Side-chain preferences of a minibinder against a Bacillaceae VOC family protein

The surface that the binder covers on its target, a VOC family protein from Bacillaceae, is broad and largely hydrophobic. Several strands form its floor, and helices and loops line its edges. The binder is a 63-residue miniprotein that lays three helices across it.

Target sequence: MEQLAFVVKDLDAAADAYSKLLGVEKPPIIHSGSADITNVIYKGKPTEGKSKYMFINTPLIQIELIEPGESPCTWKDHLETYGEGVHHISFVVKDMEAKMKMLEEMGYPVIQTGNFFNGKGRYAYMDTKATFKVIIELLERYDE

Starting binder sequence: SVELIRRAFDRLLARIDSGEWEPLFEFMRRLFDLDDEEVAQLRREIRDKLEASKEWFDRLENP

The predicted pose of the binder on its target:
Amino acid sequence: MEQLAFVVKDLDAAADAYSKLLGVEKPPIIHSGSADITNVIYKGKPTEGKSKYMFINTPLIQIELIEPGESPCTWKDHLETYGEGVHHISFVVKDMEAKMKMLEEMGYPVIQTGNFFNGKGRYAYMDTKATFKVIIELLERYDE
Amino acid sequence: SVELIRRAFDRLLARIDSGEWEPLFEFMRRLFDLDDEEVAQLRREIRDKLEASKEWFDRLENP
């Protein structure tokens, strides 16, 4: 397990609260790239899927906080349906297409896919929340 | 906020400790082609990561 990720309503406020409460430097807020780079597919349809996010690195796990934009996407759907909270847990895999097919055959189809902004990998969110109470994200990193 | 994160660690640890996540670990068995010992190790590693991260957050708030 590489990452624990949250959706939040206001990332700037969350970053300020984190910095103030813990006495640490405010983590940088990252804006997602354009659809030409991210290639977000949500429920089989292309979307801008824009978001803002930041990382908090603990000794053993990365925490990600995500504020969704206005476009249809899994993060926005979660925020509107359940409010703020845990969206996904992440696992690095070596053949994401094969793993996606395997999960689909088990009854867990893909919700959303996208490319890393740096072009060095991609992700898939799997429809696992009803069973496991959390979405599973598959991460595929190129050159690893 | 920080409280949201801390509550998430507590909830996830409780899911492991209560056995609610045993179906997830059986799913991971198939996903990674694991044997019984490897599944037990994965469960322990995930639990240890969550607990260590929670303790790290607790120390930052109560130095």

In the starting model, binder helix 1 lies over target strand residues L4, F6 and I63. Helix 2 covers target F91, F132 and the helix bearing K99, L103 and M106. Helix 3 runs from target M1 past the T58–I61 loop to Y18 and L22. All structures and changes in binding described here are computed, and none has been measured. Each variant is made from, and compared with, the current lead, which is initially the starting design. Substitutions always refer to the binder.

(1) L50→S/E61→F has a strongly negative predicted effect. In helix 3, binder L50 rests against target M1, while E61 only grazes target L21 and L22. The variant cannot be placed reliably on the target, so its contacts are unknown. Serine may be too small and polar to partner a methionine, but the two substitutions cannot be judged separately here. Neither is kept.

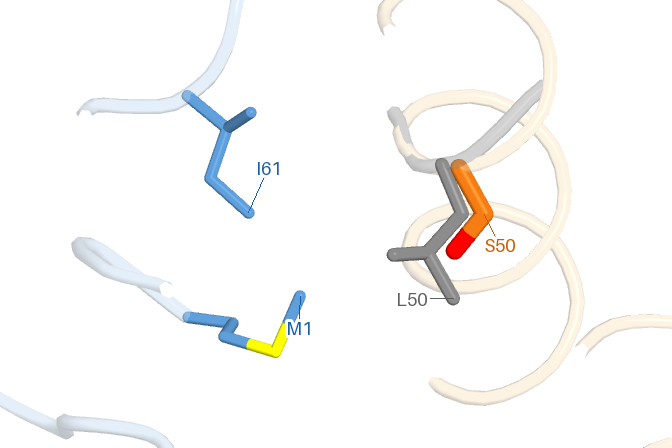
L50→S laid onto the starting pose near target M1 and I61, with the old side chain in gray, the new one in orange and target residues in blue. In every panel, a dashed line is a polar contact in that particular model; only those that persist from model to model count as bonds in the text.

(2) With S53→A, the modelled interaction gets stronger. The serine, in helix 3, both touches target T58 and forms a hydrogen bond to it. Alanine keeps the contact without the bond, and elsewhere binder I5 loses touch with target I63. These losses do not explain the gain, which may come from alanine's greater preference for a helix and the lower cost of burying it. This variant becomes the current lead.

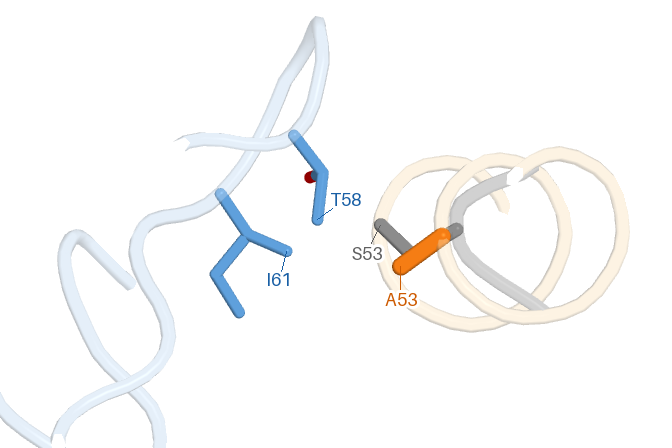
S53→A beside target T58 and I61.

(3) W56→L makes the modelled interaction much weaker. The tryptophan in helix 3 spreads over target I56, T58 and P59, and with leucine no dependable binding arrangement emerges. Leucine is also hydrophobic, so the likely shortfall is one of size and shape: it cannot cover the strand end and loop as the broad indole ring does. W56 stays.

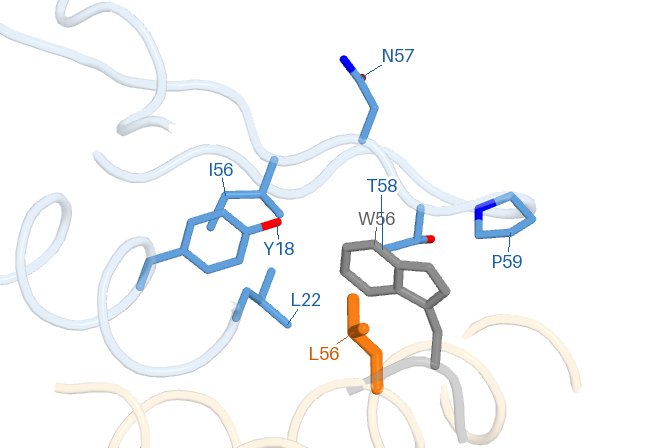
W56→L with target I56, N57, T58 and P59, and nearby Y18 and L22.

(4) For L60→E, the predicted effect is negative. Binder L60, near the end of helix 3, sits against target L22. Glutamate gives up that contact and merely brushes target L21. A carboxylate is probably a poor match for these leucines, which offer nothing to replace the water around its charge. The current lead is unchanged.

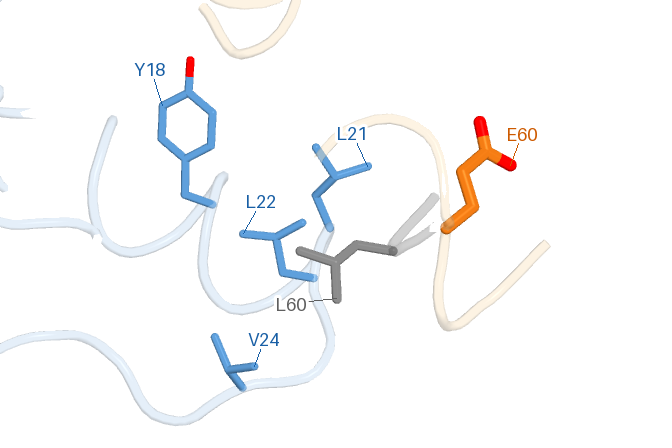
L60→E near target Y18, L21, L22 and V24.

(5) M28→L/R30→W, both in helix 2, weakens the modelled interaction. Leucine preserves the methionine's contact with target F91, while tryptophan exchanges the arginine's contact with target M106 for K99, M102 and L103. Binder L24 and L31 gain target I89 and V93, respectively, but binder F27 loses target M106 and Y108, and binder V2 loses target Y18. The new packing seems to come at the expense of the old, although neither substitution can be singled out. Both are dropped.

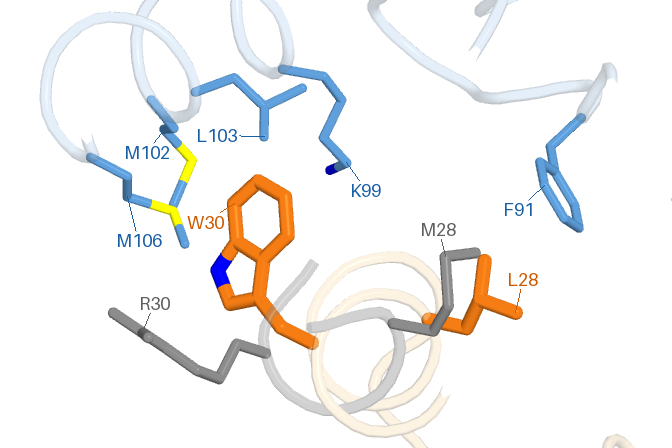
M28→L/R30→W among target F91, K99, M102, L103 and M106.

(6) The predicted effect of L50→G is strongly negative. Glycine removes the side chain that meets target M1, and the model no longer settles on a credible complex. Glycine also destabilizes helices, so both packing and folding may suffer. Together with variant 1, this suggests that position 50 needs a substantial nonpolar side chain, and leucine is retained.

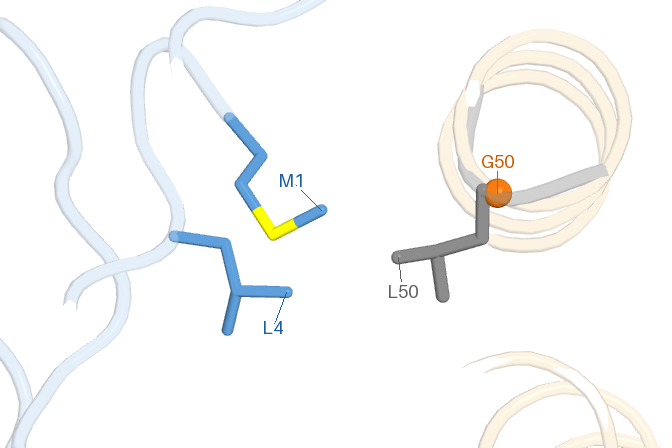
L50→G superimposed on the current lead's pose, with target M1 and L4.

(7) Under P23→W/W56→F, the modelled interaction becomes far weaker. In the current lead, P23 of helix 2 touches target F132 and W56 covers target I56, T58 and P59. The variant's position on the target is uncertain. A phenyl ring may be too small to replace the indole, in line with variant 3, but the bulky new residue at position 23 could equally be responsible. The pair is discarded.

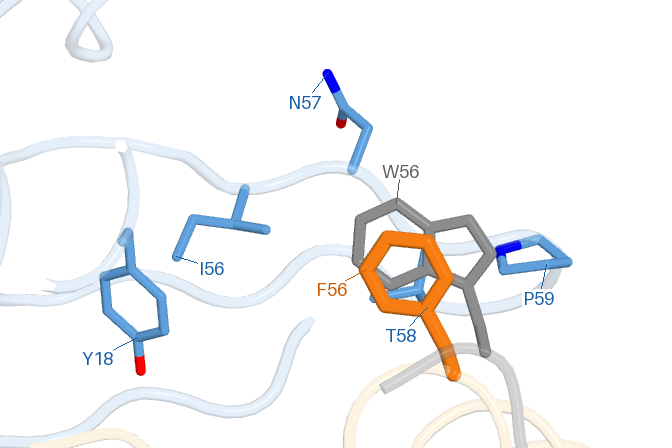
W56→F with target Y18, I56, N57, T58 and P59.

(8) A53→P/L60→P carries a large negative predicted effect. Binder A53 and L60 contact target T58 and L22, respectively, and no trustworthy complex is obtained once both are replaced. Proline lacks the amide hydrogen needed for helical hydrogen bonding, so distortion of helix 3 is a plausible cause, whether from one substitution or both. Neither is carried forward.

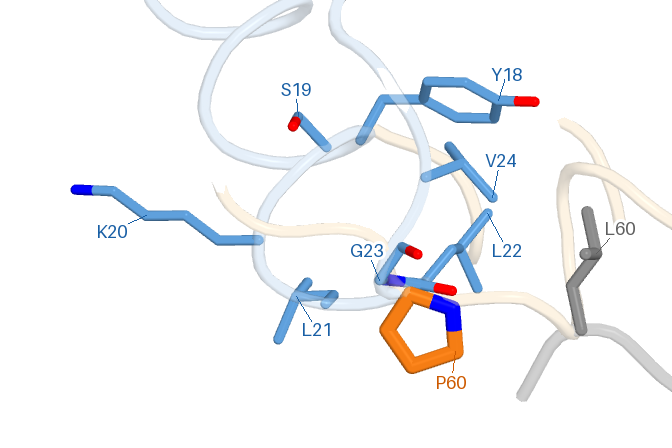
L60→P overlaid on the current lead's pose, beside the target stretch from Y18 to V24.

(9) The modelled interaction is weaker with L4→V. Binder L4, in helix 1, lies against target F6, E84 and G85. Valine loses F6 and only just reaches the other two. It is shorter than leucine and branches close to the backbone, so nonpolar character without enough reach appears insufficient here. Leucine remains.

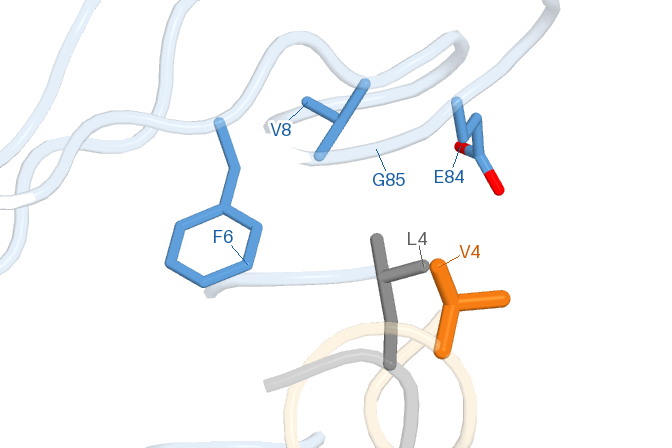
L4→V facing target F6, V8, E84 and G85.

(10) L4→N weakens the modelled interaction sharply. Where leucine meets target F6, E84 and G85, asparagine leaves the binder without a well-defined placement. It resembles leucine in shape but ends in a polar amide, which probably suits the F6 ring poorly. With variant 9, this points to a need for both length and hydrophobicity. The current lead stands.

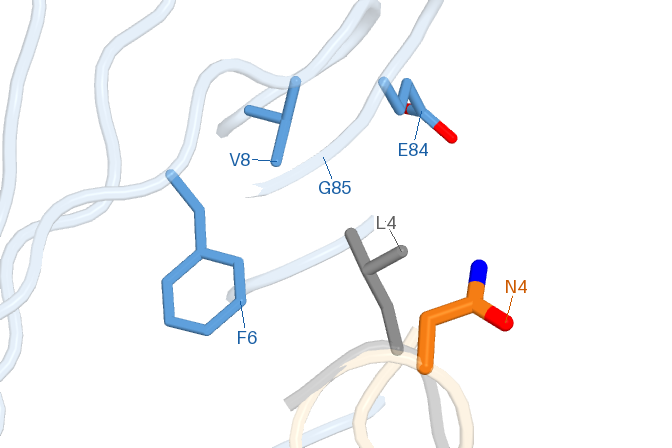
L4→N with target F6, V8, E84 and G85 around it.

(11) For K49→I, the predicted effect is large and negative. This helix 3 lysine donates a hydrogen bond to the backbone of target M1 and lies along target L60. No reliable complex is modelled for the variant. Lysine offers a long aliphatic stem and a polar tip, and isoleucine presumably cannot replace that combination, being shorter and unable to make the bond. K49 is kept.

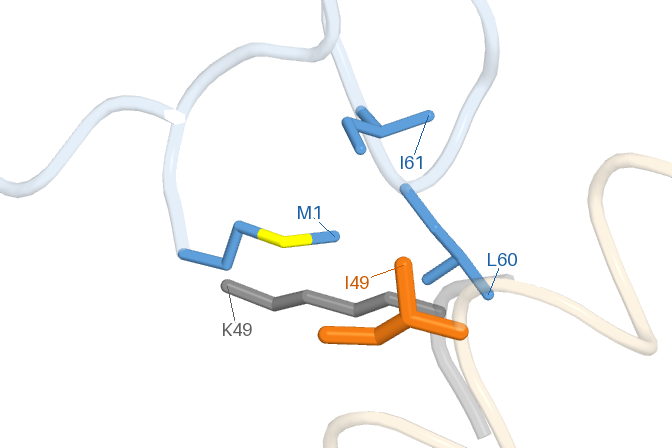
K49→I near target M1, L60 and I61.

(12) F9→S leaves the modelled interaction much weaker. The phenylalanine in helix 1 contacts target L4 and I63, whereas the serine variant has no convincing position on the target. A small hydroxyl side chain probably leaves this nonpolar patch poorly covered and may also loosen the binder's own core. The substitution is not adopted.

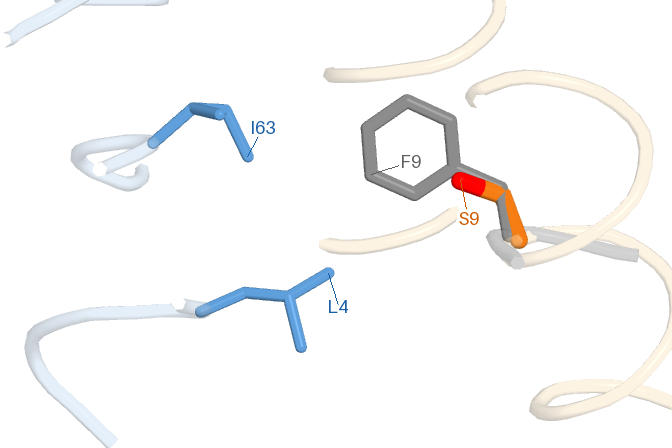
F9→S placed on the current lead's pose, with target L4 and I63.

(13) The predicted effect of I46→Y/K49→I is strongly negative. Binder I46, in helix 3, bridges target M1 and F91, and K49 supplies the hydrogen bond to the M1 backbone. The variant's contacts cannot be established. Because K49→I alone has a similarly large effect, little can be learned about tyrosine at position 46. Both original residues remain.

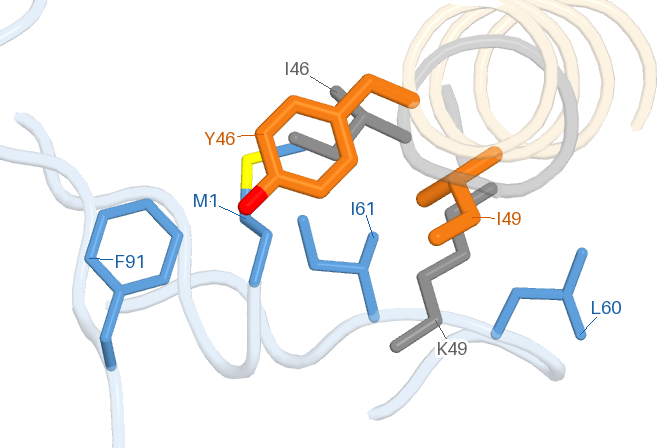
I46→Y/K49→I with target M1, L60, I61 and F91.

(14) With V2→P/L24→F, the modelled interaction weakens greatly. V2, at the start of helix 1, touches target Y18, and L24, in helix 2, fits against target F132 and I136. The model gives no dependable arrangement for the variant. Phenylalanine may crowd the space that leucine fills, or proline may alter the start of the helix, and the two possibilities cannot be separated. The current lead is retained.

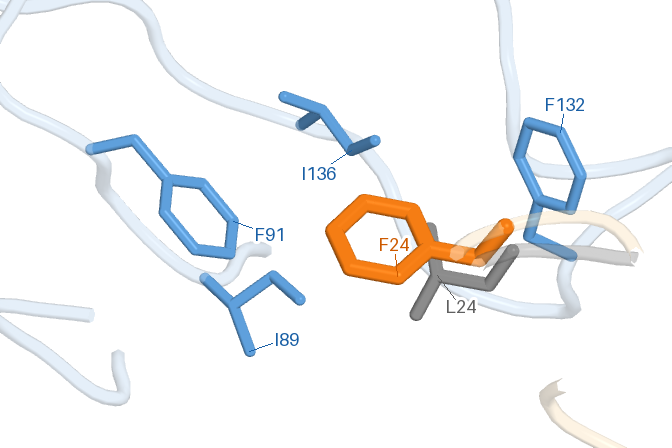
L24→F mapped onto the current lead's pose, among target I89, F91, F132 and I136.

(15) F27→M makes the modelled interaction much stronger. In helix 2, the phenylalanine contacts target L103, M106, Y108 and F132, of which methionine keeps only L103 and F132. Nearby, binder F32 gains contact with target K99, while the backbone of binder L31 loses its hydrogen bond to that residue. The contacts alone do not account for so large a gain. A flexible, unbranched side chain may fit this hydrophobic recess with less strain than a rigid ring. The variant becomes the current lead, carrying S53→A with it.

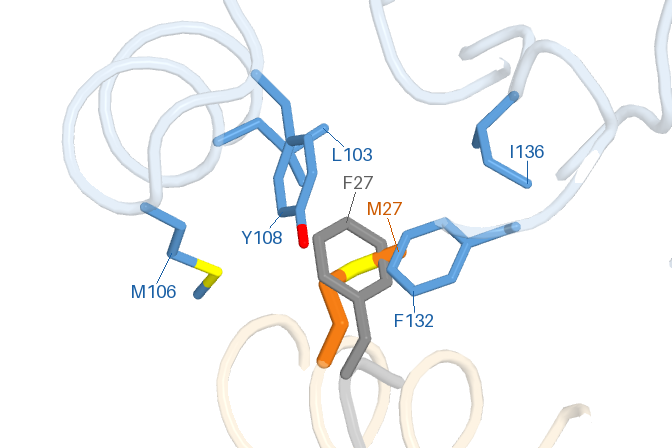
F27→M surrounded by target L103, M106, Y108, F132 and I136.

(16) R30→M leaves the modelled interaction essentially unchanged. Methionine touches target M106 just as arginine does, and at the far end of the binder E61 loses contact with target L21. The arginine's charge therefore seems dispensable, with its aliphatic stem probably supplying the contact. As there is no clear gain, R30 stays.

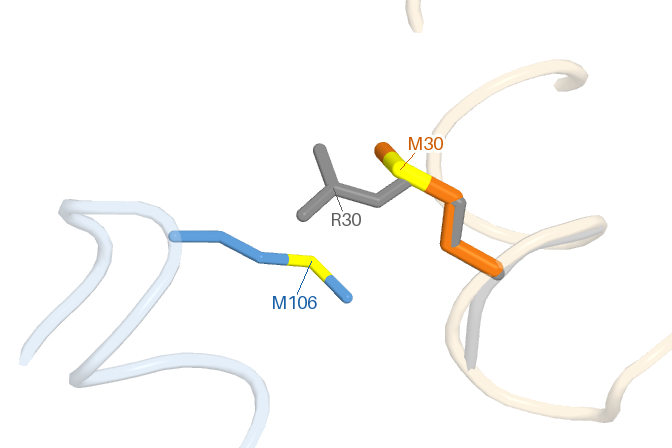
R30→M next to target M106.

(17) A strongly negative predicted effect follows from L24→Y. Tyrosine keeps the leucine's contacts with target F132 and I136 and adds F91. Binder W21 also gains target I89, and binder M27 gains target Y108. The wider contact does not explain the outcome, and crowding or burial of the hydroxyl may outweigh it. Crowding would also fit variant 14, which has an aromatic ring at this position. L24 is preserved.

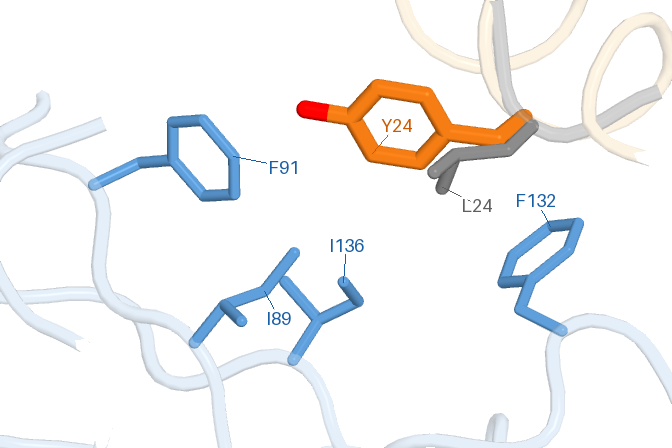
L24→Y among target I89, F91, F132 and I136.

(18) For F9→L/R15→Y, both in helix 1, the predicted effect is positive. F9 contacts target L4 and I63, whereas leucine only skims L4. Binder I5 and F57 now reach target I63, although F57 loses target Y18. At position 15, tyrosine keeps the contact with target K133 but lacks the hydrogen bond that arginine makes to its backbone in the current lead. Leucine may let its neighbours settle while remaining nonpolar, unlike the serine of variant 12, and the tyrosine ring may suit the lysine's stem better than another positive charge. Neither substitution can be credited alone, and both enter the current lead.

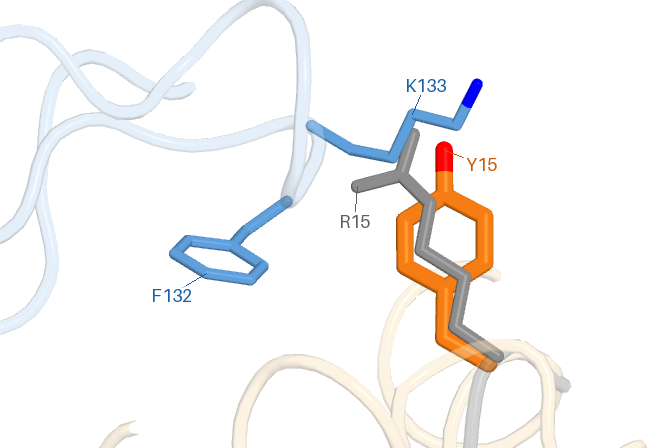
R15→Y beside target F132 and K133.

(19) L12→V/K49→Y renders the modelled interaction far weaker. Binder L12, in helix 1, contacts target L4, while K49 lies along target L60 and I61 and bonds to the M1 backbone. The variant cannot be positioned with confidence. Loss of the lysine is a plausible cause, given variants 11 and 13, but the shorter valine may contribute. Neither substitution is kept.

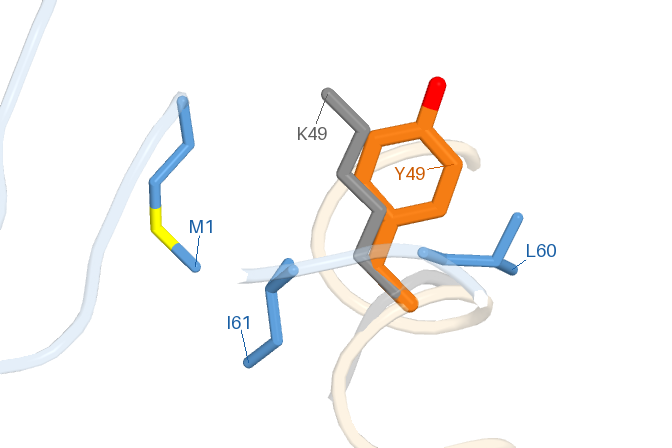
K49→Y with target M1, L60 and I61.

The best design overall is variant 18, which differs from the start by F9→L/R15→Y/F27→M/S53→A. Its modelled interaction is much stronger than that of the starting design, and its interface is predicted with confidence.

Final binder sequence: SVELIRRALDRLLAYIDSGEWEPLFEMMRRLFDLDDEEVAQLRREIRDKLEAAKEWFDRLENP

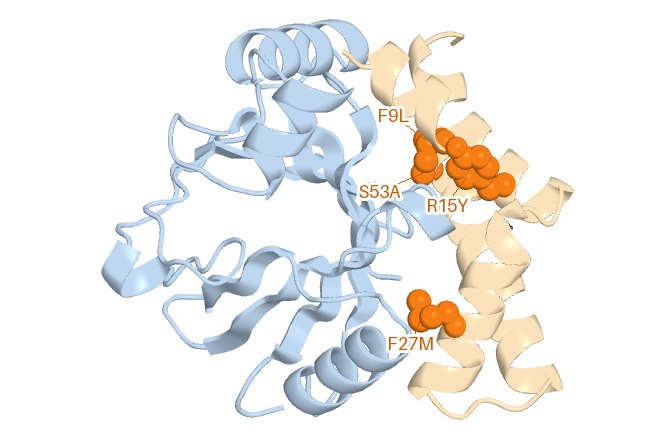
The whole final complex, with the target in pale blue, the binder in pale orange and the side chains that differ from the start as orange spheres.

The predictions favor a binder that covers this surface with well-fitted nonpolar side chains. In helix 1, they favor leucine at position 4 against target F6 and a nonpolar residue at 9, with L9 and Y15 supported only as a pair. In helix 2, they favor leucine at 24 against target F132 and I136 and flexible methionine at 27 between target L103 and F132, while position 30 accepts arginine or methionine. Helix 3 does best with lysine at 49 to bond to the target M1 backbone, leucine at 50 against that same residue, alanine at 53 beside target T58, tryptophan at 56 over target I56, T58 and P59, and leucine at 60 against target L22.

The predictions disfavor shortening the side chains at binder positions 4, 50 and 56, placing polar or charged groups at 4, 9 and 60, and replacing K49. They also argue against an aromatic ring at 24 and, from one paired variant, prolines in helix 3. On this target, the fit of a side chain appears to matter more to predicted binding than how many residues it touches.